# Tuning a minibinder against cyclic pyranopterin monophosphate synthase

The target is cyclic pyranopterin monophosphate synthase from *Geotalea uraniireducens*: MSFNHFDEQGQAIMVDVSGKEPTLRTARAQAVVRLRPETLQAILDGRMTKGDVLGVARLAGIAAAKKTPELIPLSHPLAIHHAAVEFATDPETGEIAVTATVRAFERTGVEMEAMVSASVAALTVYDMCKGSDKGITIGQVALLYKEGGKSGVYRREEER

The starting design is a 72-residue helical minibinder: MELIDRLVEVMKKMGAPDWLLEQAQEVAENRAGLSEEEVDDLINDLVDKLFEELPDDMEDIIKAYAEVLRAN

Predicted structure:
């Protein structure tokens, strides 16, 4: 990458010293929450005293993606174009897989925004259920997928 | 009460722009013709737009959403 000092009109331009051009960036991250199966069933049946656990967690995760520079101080402020949170539940194991997807048209990737989003959504599930289930854990938090940078597509290999 | 109906109620309470409230109401009115995945994607999009339109109110929006849930 080169640092351009002048435009064709001879005006000095001190543009972004990163030297990167904005591209469409996508990242997807996942946090896994383990609850007692009974607690998860109560969430799914709408029987939690705190109400719609997954609905509140979705809103919190989307908001957190947009607030990532306030939480991760060395993260670059980004104009996020899209943030989404999805949940996959396994009632037999008591697992909730929280998946966050973030998109931006930016000079750097959005993997931190996706990681923060999934993490805060998972923490919100914990917070809303901890009165009924003190053993809740938040396990793996991992980047699953990213694309849009010069390094190409990253996709986490599945491990069993 | 379904999540989309709660979101519409929160949007009214928080003073969301008319165009956004109308989009949310359209989703709520037409959900029978949509798959659960399609509704989920639309809800994510509506929440994303709501936070972009009211960026200083995200915390209050979440609190309002939680209050609607407890009332039902």
């Amino acid at each position: 990458m080169s640092f351009n000092h002048f435009d064709e009109q001879g005006q000095a331009i001190m543009v972004d010293v990163s030297g990167k051009e904005p591209t469409l960036r996508t990242a997807r991250a996942q946090a896994v929450v383990r609850l007692r199966p009974e607690t998860l069933q109560a969430i799914l049946d709408g029987r939690m005293t705190k109400g719609d656990v997954l609905g509140v967690a979705r809103l919190a995760g989307i908001a957190a993606a947009k607030k990532t520079p306030e939480l991760i101080p060395l993260s670059h402020p980004l104009a996020i174009h899209h943030a989404a949170v999805e949940f996959a539940t396994d009632p037999e194991t008591g697992e909730i897989a929280v998946t966050a997807t973030v998109r931006a048209f930016e000079r750097t990737g959005v993997e931190m925004e996706a990681m923060v989003s999934a993490s805060v959504a998972a923490l919100t599930v914990y917070d809303m259920c901890k009165g009924s289930d003190k053993g809740i854990t938040i396990g793996q938090v991992a980047l699953l997928y990213k694309e849009g940078g010069k390094s190409g597509v990253y996709r986490r290999e599945e491990e069993r | 009460m379904e999540l989309i109906d709660r979101l519409v109620e929160v949007m009214k309470k928080m003073g969301a722009p008319d165009w956004l409230l109308e989009q949310a109401q359209e989703v709520a009115e037409n959900r029978a013709g949509l798959s659960e995945e399609e509704v989920d994607d639309l809800i994510n999009d509506l929440v994303d737009k709501l936070f972009e339109e009211l960026p200083d109110d995200m915390e209050d929006i979440i609190k309002a959403y939680a209050e609607v849930l407890r009332a039902n």

The site on the target centers on a helix whose hydrophobic L59, I62 and A63 lie among the positively charged R58, K66 and K67. It is flanked by a strand, H82 to E86, and a loop, T49 to D52. The binder's third helix spans the target's helix and strand, its fourth covers more of the hydrophobic patch, and its first reaches the loop.

All structures and shifts in binding described here come from computation, not experiment. Each mutant is built on and compared with the current lead, the best design so far.

## 1. R70A

R70A is strongly disfavored by the calculation. The binder's R70, in its terminal loop, only grazes target K50, yet the alanine mutant cannot be placed reliably on the target. So faint a contact does not explain the result, and the starting design remains the lead.

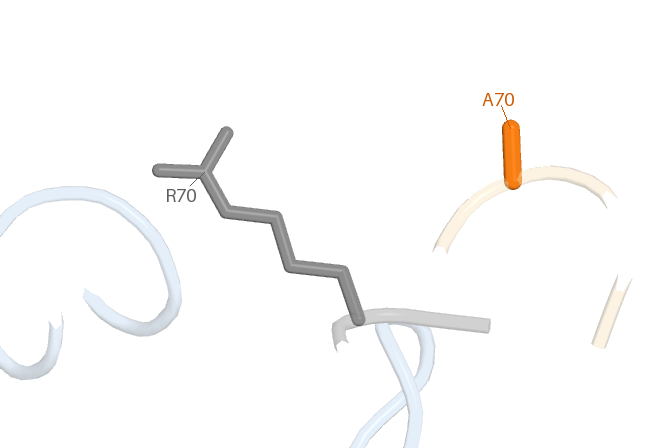
R70A, with the old binder overlaid on the new pose, the old side chain gray and the new one orange; target residues, blue in close-ups, are too distant to appear. The close-ups each come from a single predicted structure, whose polar contacts are dashed; some don't hold up in repeat predictions, and the text doesn't count them.

## 2. D48N

D48N is predicted to strengthen binding greatly. On helix 3, the aspartate forms a salt bridge with target K66, rests against H82 and hydrogen-bonds to the A83 backbone. Asparagine keeps these partners, now holding K66 by a hydrogen bond and also packing against A83. Elsewhere, binder D45 gains a hydrogen bond to target H82.

A neutral amide may suit the edge of the strand because it costs less to strip of water than a carboxylate. This mutant becomes the current lead.

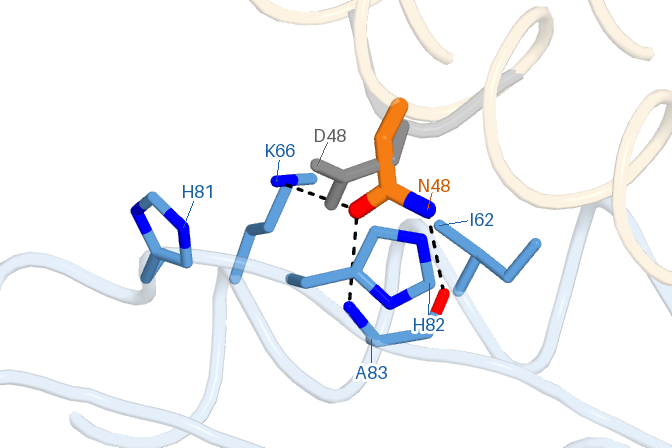
D48N beside target I62, K66, H81, H82 and A83.

## 3. D40N

With D40N, predicted binding is essentially unchanged. This helix 3 position gives up its salt bridge to target R58 and merely brushes R58 and E86. New hydrogen bonds, including one from binder N44 to target E86, may compensate. The change is not kept.

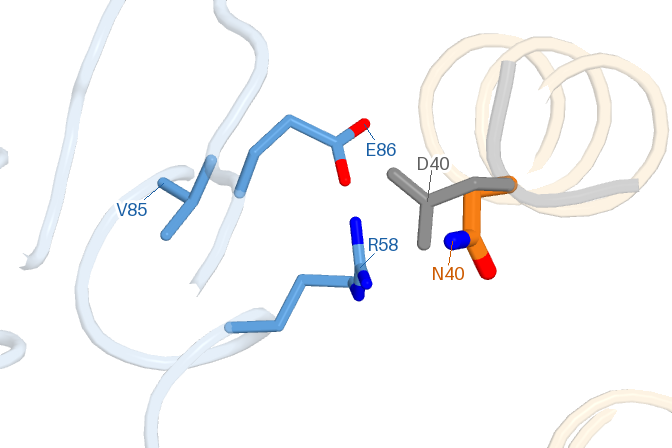
D40N with target R58, V85 and E86.

## 4. F51Y

F51Y leaves predicted affinity about level. The phenylalanine on helix 3 lies against target L59, I62, A63 and K66. Tyrosine preserves most of that packing and hydrogen-bonds to the L59 backbone, suggesting that the shared ring matters more than the hydroxyl. The lead keeps F51.

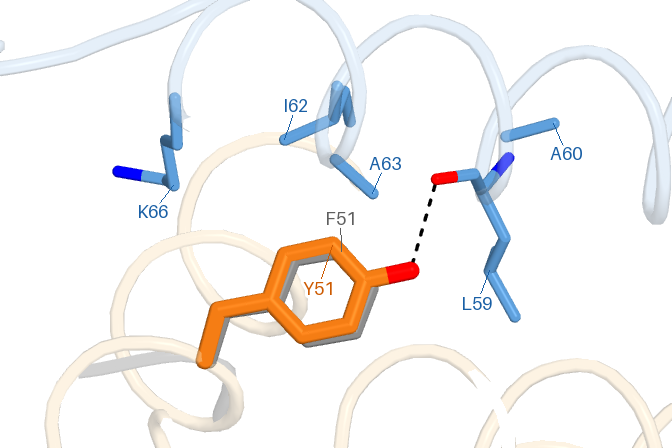
F51Y among target L59, A60, I62, A63 and K66.

## 5. D40S

The calculation has no clear preference for D40S. Serine replaces the salt bridge to target R58 with hydrogen bonds to both R58 and E86. Between these opposite charges, a neutral polar group appears to serve as well as an acid. D40 stays.

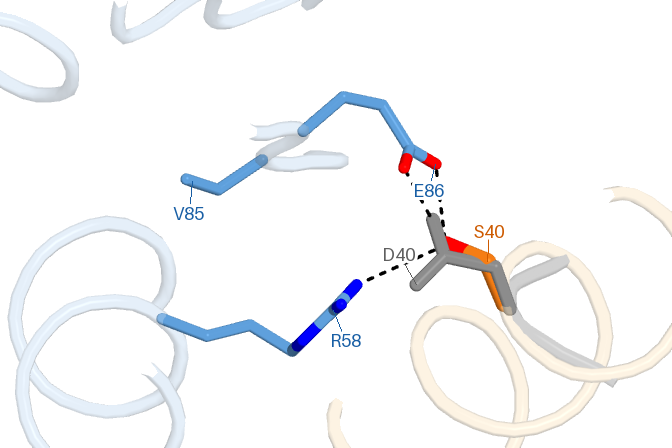
D40S with target R58, V85 and E86.

## 6. I62Y

Predicted affinity falls sharply with I62Y. The binder's isoleucine, on helix 4, sits against target L59 and A60, and tyrosine touches the same residues. The contacts alone do not explain the drop, though the larger, more polar ring may fit poorly in a snug hydrophobic space. The change is discarded.

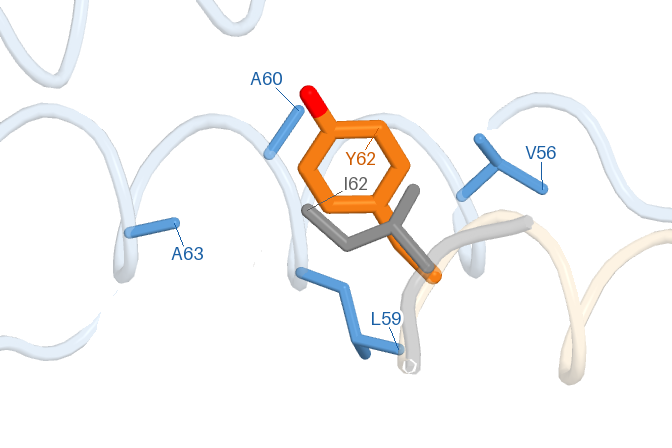
I62Y facing target V56, L59, A60 and A63.

## 7. N44I

N44I is predicted to weaken binding severely. From helix 3, the asparagine packs against target R58 and A84 and hydrogen-bonds to R58 and the V85 backbone. With isoleucine, no dependable bound arrangement emerges. Its side chain cannot make hydrogen bonds, so the mutant plausibly loses a tie between the target's helix and strand. N44 is retained.

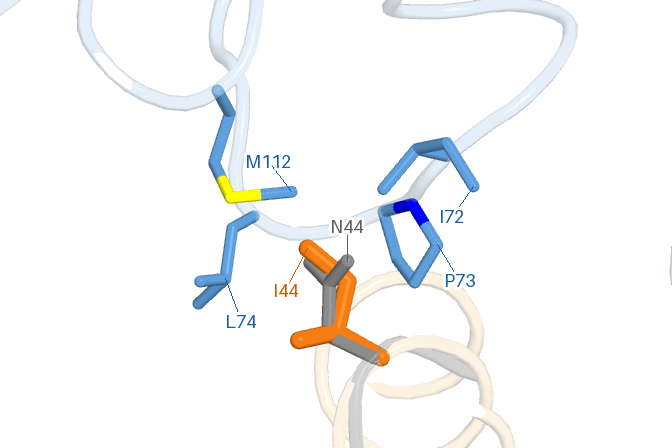
N44I, with the old binder overlaid on the new pose and target I72, P73, L74 and M112 drawn.

## 8. L3E

Predicted binding is improved by L3E. The leucine on helix 1 touches target G55 and R58. Glutamate keeps that packing and adds a salt bridge to R58, despite lying near the negative D52. Binder I43 also meets target R58, and binder E59 pairs with target K67, so the benefit may not come from the glutamate's own bridge. This mutant takes over as the current lead.

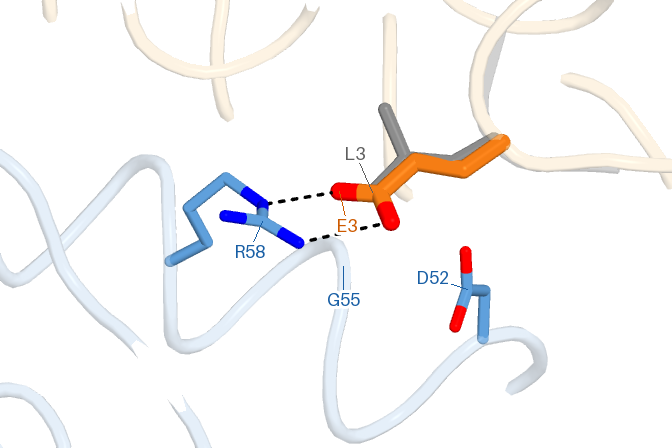
L3E near target D52, G55 and R58.

## 9. R70A

On this lead, R70A makes little difference to predicted binding. Neither arginine nor alanine holds a lasting contact with the target. The contrast with mutant 1 shows that a change's computed effect can depend on the surrounding sequence. The lead keeps R70.

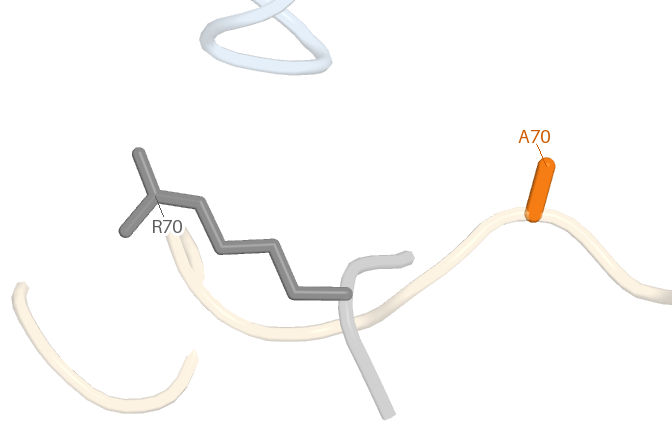
R70A, with the old binder overlaid on the new pose and no target residue near enough to draw.

## 10. R6T/D40S/R70A

Predicted affinity holds roughly steady with R6T/D40S/R70A. On helix 1, threonine loses the arginine's salt bridge to target D52. Binder S40 holds target R58 by a hydrogen bond in place of a salt bridge, and position 70 stays out of contact. Both bridges seem dispensable in this combination, but none of the changes is carried forward.

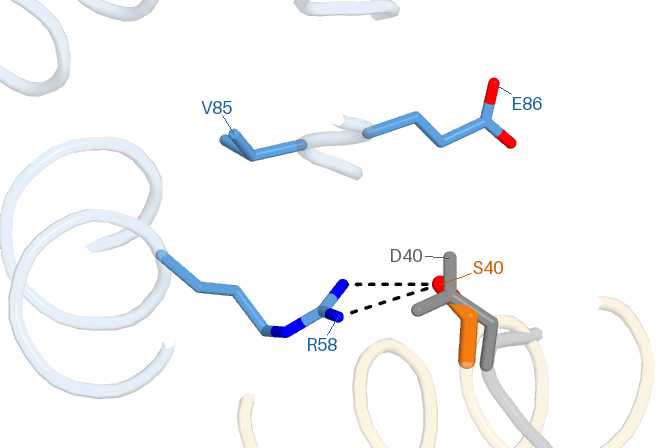
D40S in the combined mutant, with target R58, V85 and E86.

## 11. R6I/V47I/F51L

R6I/V47I/F51L is disfavored by the calculation. Binder position 6 trades its salt bridge with target D52 for packing against T49. On helix 3, I47 extends its reach to target R58, while L51 loses the ring's contact with target L59. Poorer coverage of the hydrophobic patch is a plausible cause, although no single change can be blamed. The lead stands.

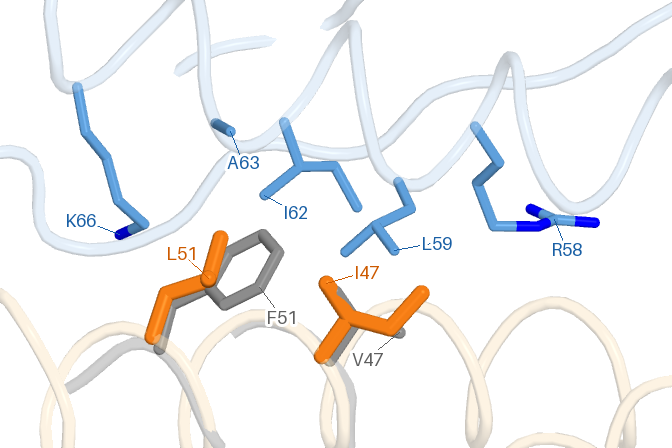
F51L and V47I against target R58, L59, I62, A63 and K66.

## 12. E3Y/N48S/E59I

Predicted binding is greatly reduced by E3Y/N48S/E59I. Binder Y3 hydrogen-bonds to the target's G55 backbone but forfeits the salt bridge to R58. The short S48 still reaches the target's A83 backbone but loses K66 and H82, and I59 on helix 4 drops the salt bridge to target K67. These losses come together, so their costs cannot be separated. The mutant is set aside.

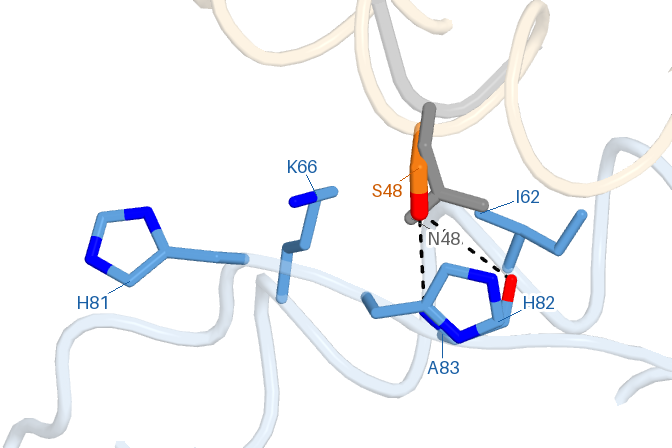
N48S beside target I62, K66, H81, H82 and A83.

## 13. E37Q/E59P/L69S

Predicted affinity rises with E37Q/E59P/L69S. Binder positions 37 and 69 previously had no stable partner on the target. Now Q37 on helix 3 hydrogen-bonds to target E86, which a glutamate would tend to repel. S69 on helix 4 nestles against target G51 and D52, hydrogen-bonding to the D52 backbone, while P59 gives up the salt bridge to target K67.

The new bonds at the edges of the site may outweigh that loss, but the credit belongs to the set. All three changes enter the current lead.

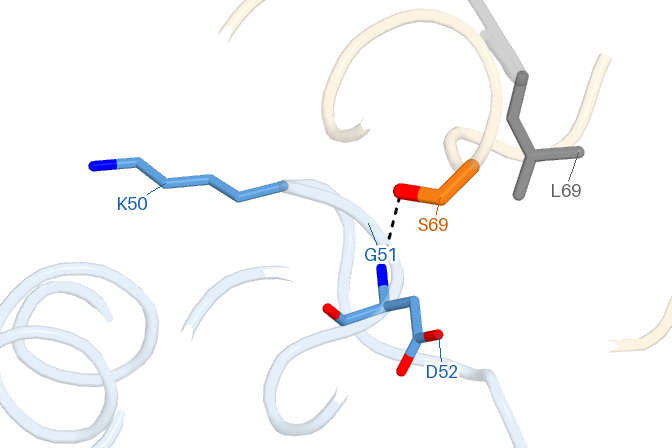
L69S next to target K50, G51 and D52.

## 14. E3P

E3P is neither clearly favored nor disfavored by the calculation. Proline loses the salt bridge to target R58 and only skims D52, but it also removes a negative charge from beside that aspartate. These effects may offset each other, perhaps helped by a new salt bridge from binder E52 to target K66. E3 stays.

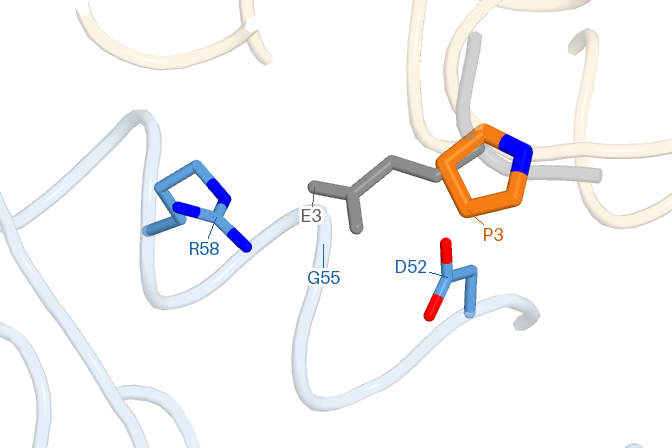
E3P near target D52, G55 and R58.

## 15. D41E/N44D/N48S

D41E/N44D/N48S is predicted to weaken binding. On helix 3, E41 escapes the like charge of target E86, and D44 forms a salt bridge with target R58 while still bonding to the V85 backbone. S48 keeps a hydrogen bond to target K66 but lets go of H82 and A83. Binder Q37 and D45 lose their hydrogen bonds to the strand too.

As in mutant 12, N48S accompanies reduced contact with the strand, which is suggestive, though it is not tested alone. The lead is unchanged.

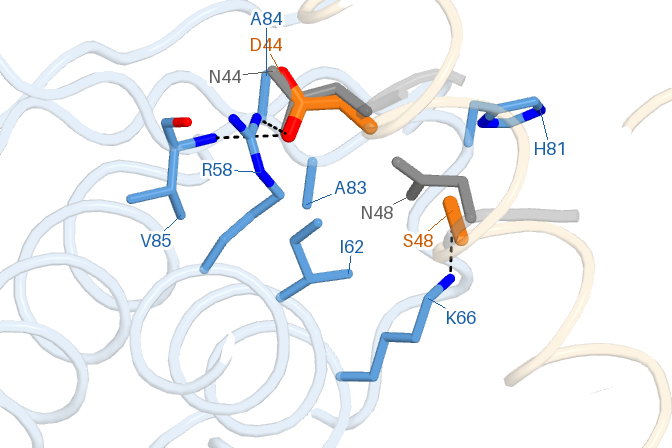
N44D and N48S with target R58, I62, K66, H81, A83, A84 and V85.

## 16. E3Y

E3Y alone leaves predicted binding much as it was. Tyrosine exchanges the salt bridge to target R58 for packing against G55 and R58 and a hydrogen bond to the G55 backbone. This hints that the other changes drive the loss in mutant 12, although the lead differs. The tyrosine is not adopted.

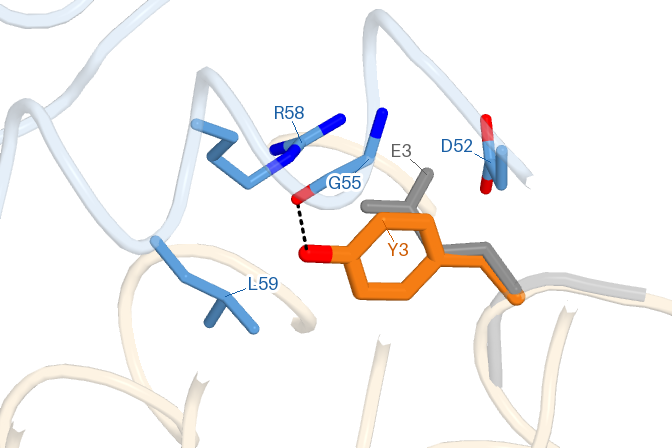
E3Y, with the old binder overlaid on the new pose, near target D52, G55, R58 and L59.

## 17. E52D

Predicted affinity hardly moves with E52D. The binder's glutamate on helix 3 has no persistent contact in the lead, whereas aspartate forms a salt bridge with target K66. Competition from water may leave such a pair with little net value. The change is not kept.

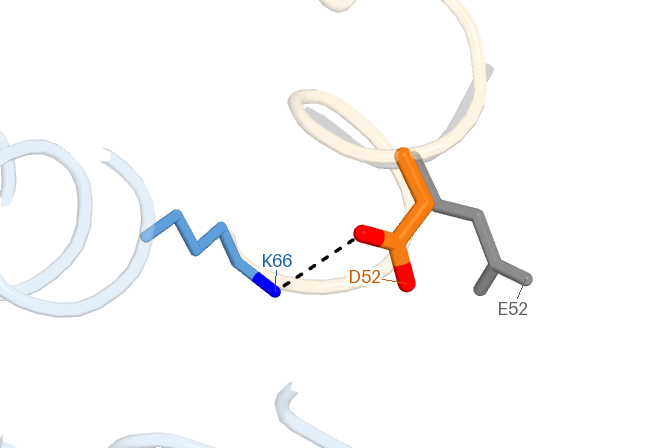
The binder's E52D change with target K66.

## What this target wants from a binder

The best design overall is mutant 13, which carries L3E/E37Q/D48N/E59P/L69S. It has a confidently modelled interface and is predicted to bind far better than the start.

Its sequence is: MEEIDRLVEVMKKMGAPDWLLEQAQEVAENRAGLSEQEVDDLINDLVNKLFEELPDDMPDIIKAYAEVSRAN

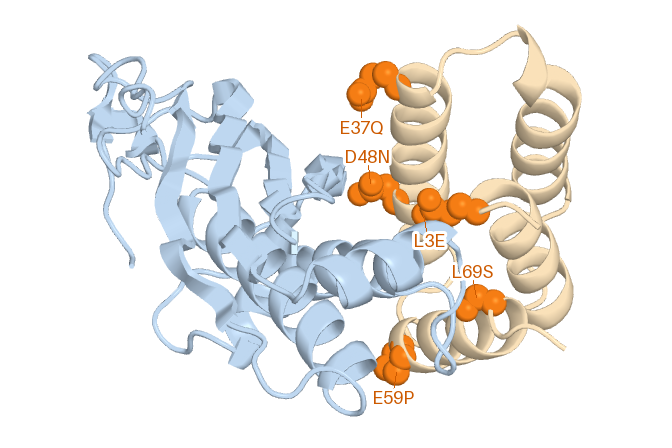
The final complex, with the target pale blue, the binder pale orange and side chains that differ from the start as orange spheres.

The predictions favor a hydrophobic center, with binder V47, F51, M58, I62 and Y65 covering the target helix around L59 and A63. Phenylalanine or tyrosine serves at binder position 51, while position 62 strongly prefers isoleucine to tyrosine. Alongside, they favor asparagines at 44 and 48, whose amides link the target strand's backbone to R58 and K66. At the edges, the neutral polar Q37 and small S69 are favored as a set with P59.

Individual salt bridges appear to matter less. Binder position 40 accepts aspartate, asparagine or serine. At position 3, glutamate is favored over leucine, yet proline and tyrosine roughly match it in the final design.

The predictions argue against a bulky ring at binder position 62, a hydrophobic isoleucine at 44 and a charged aspartate at 48. More tentatively, since the evidence comes from combined changes, they also discourage shrinking N48 to serine or F51 to leucine.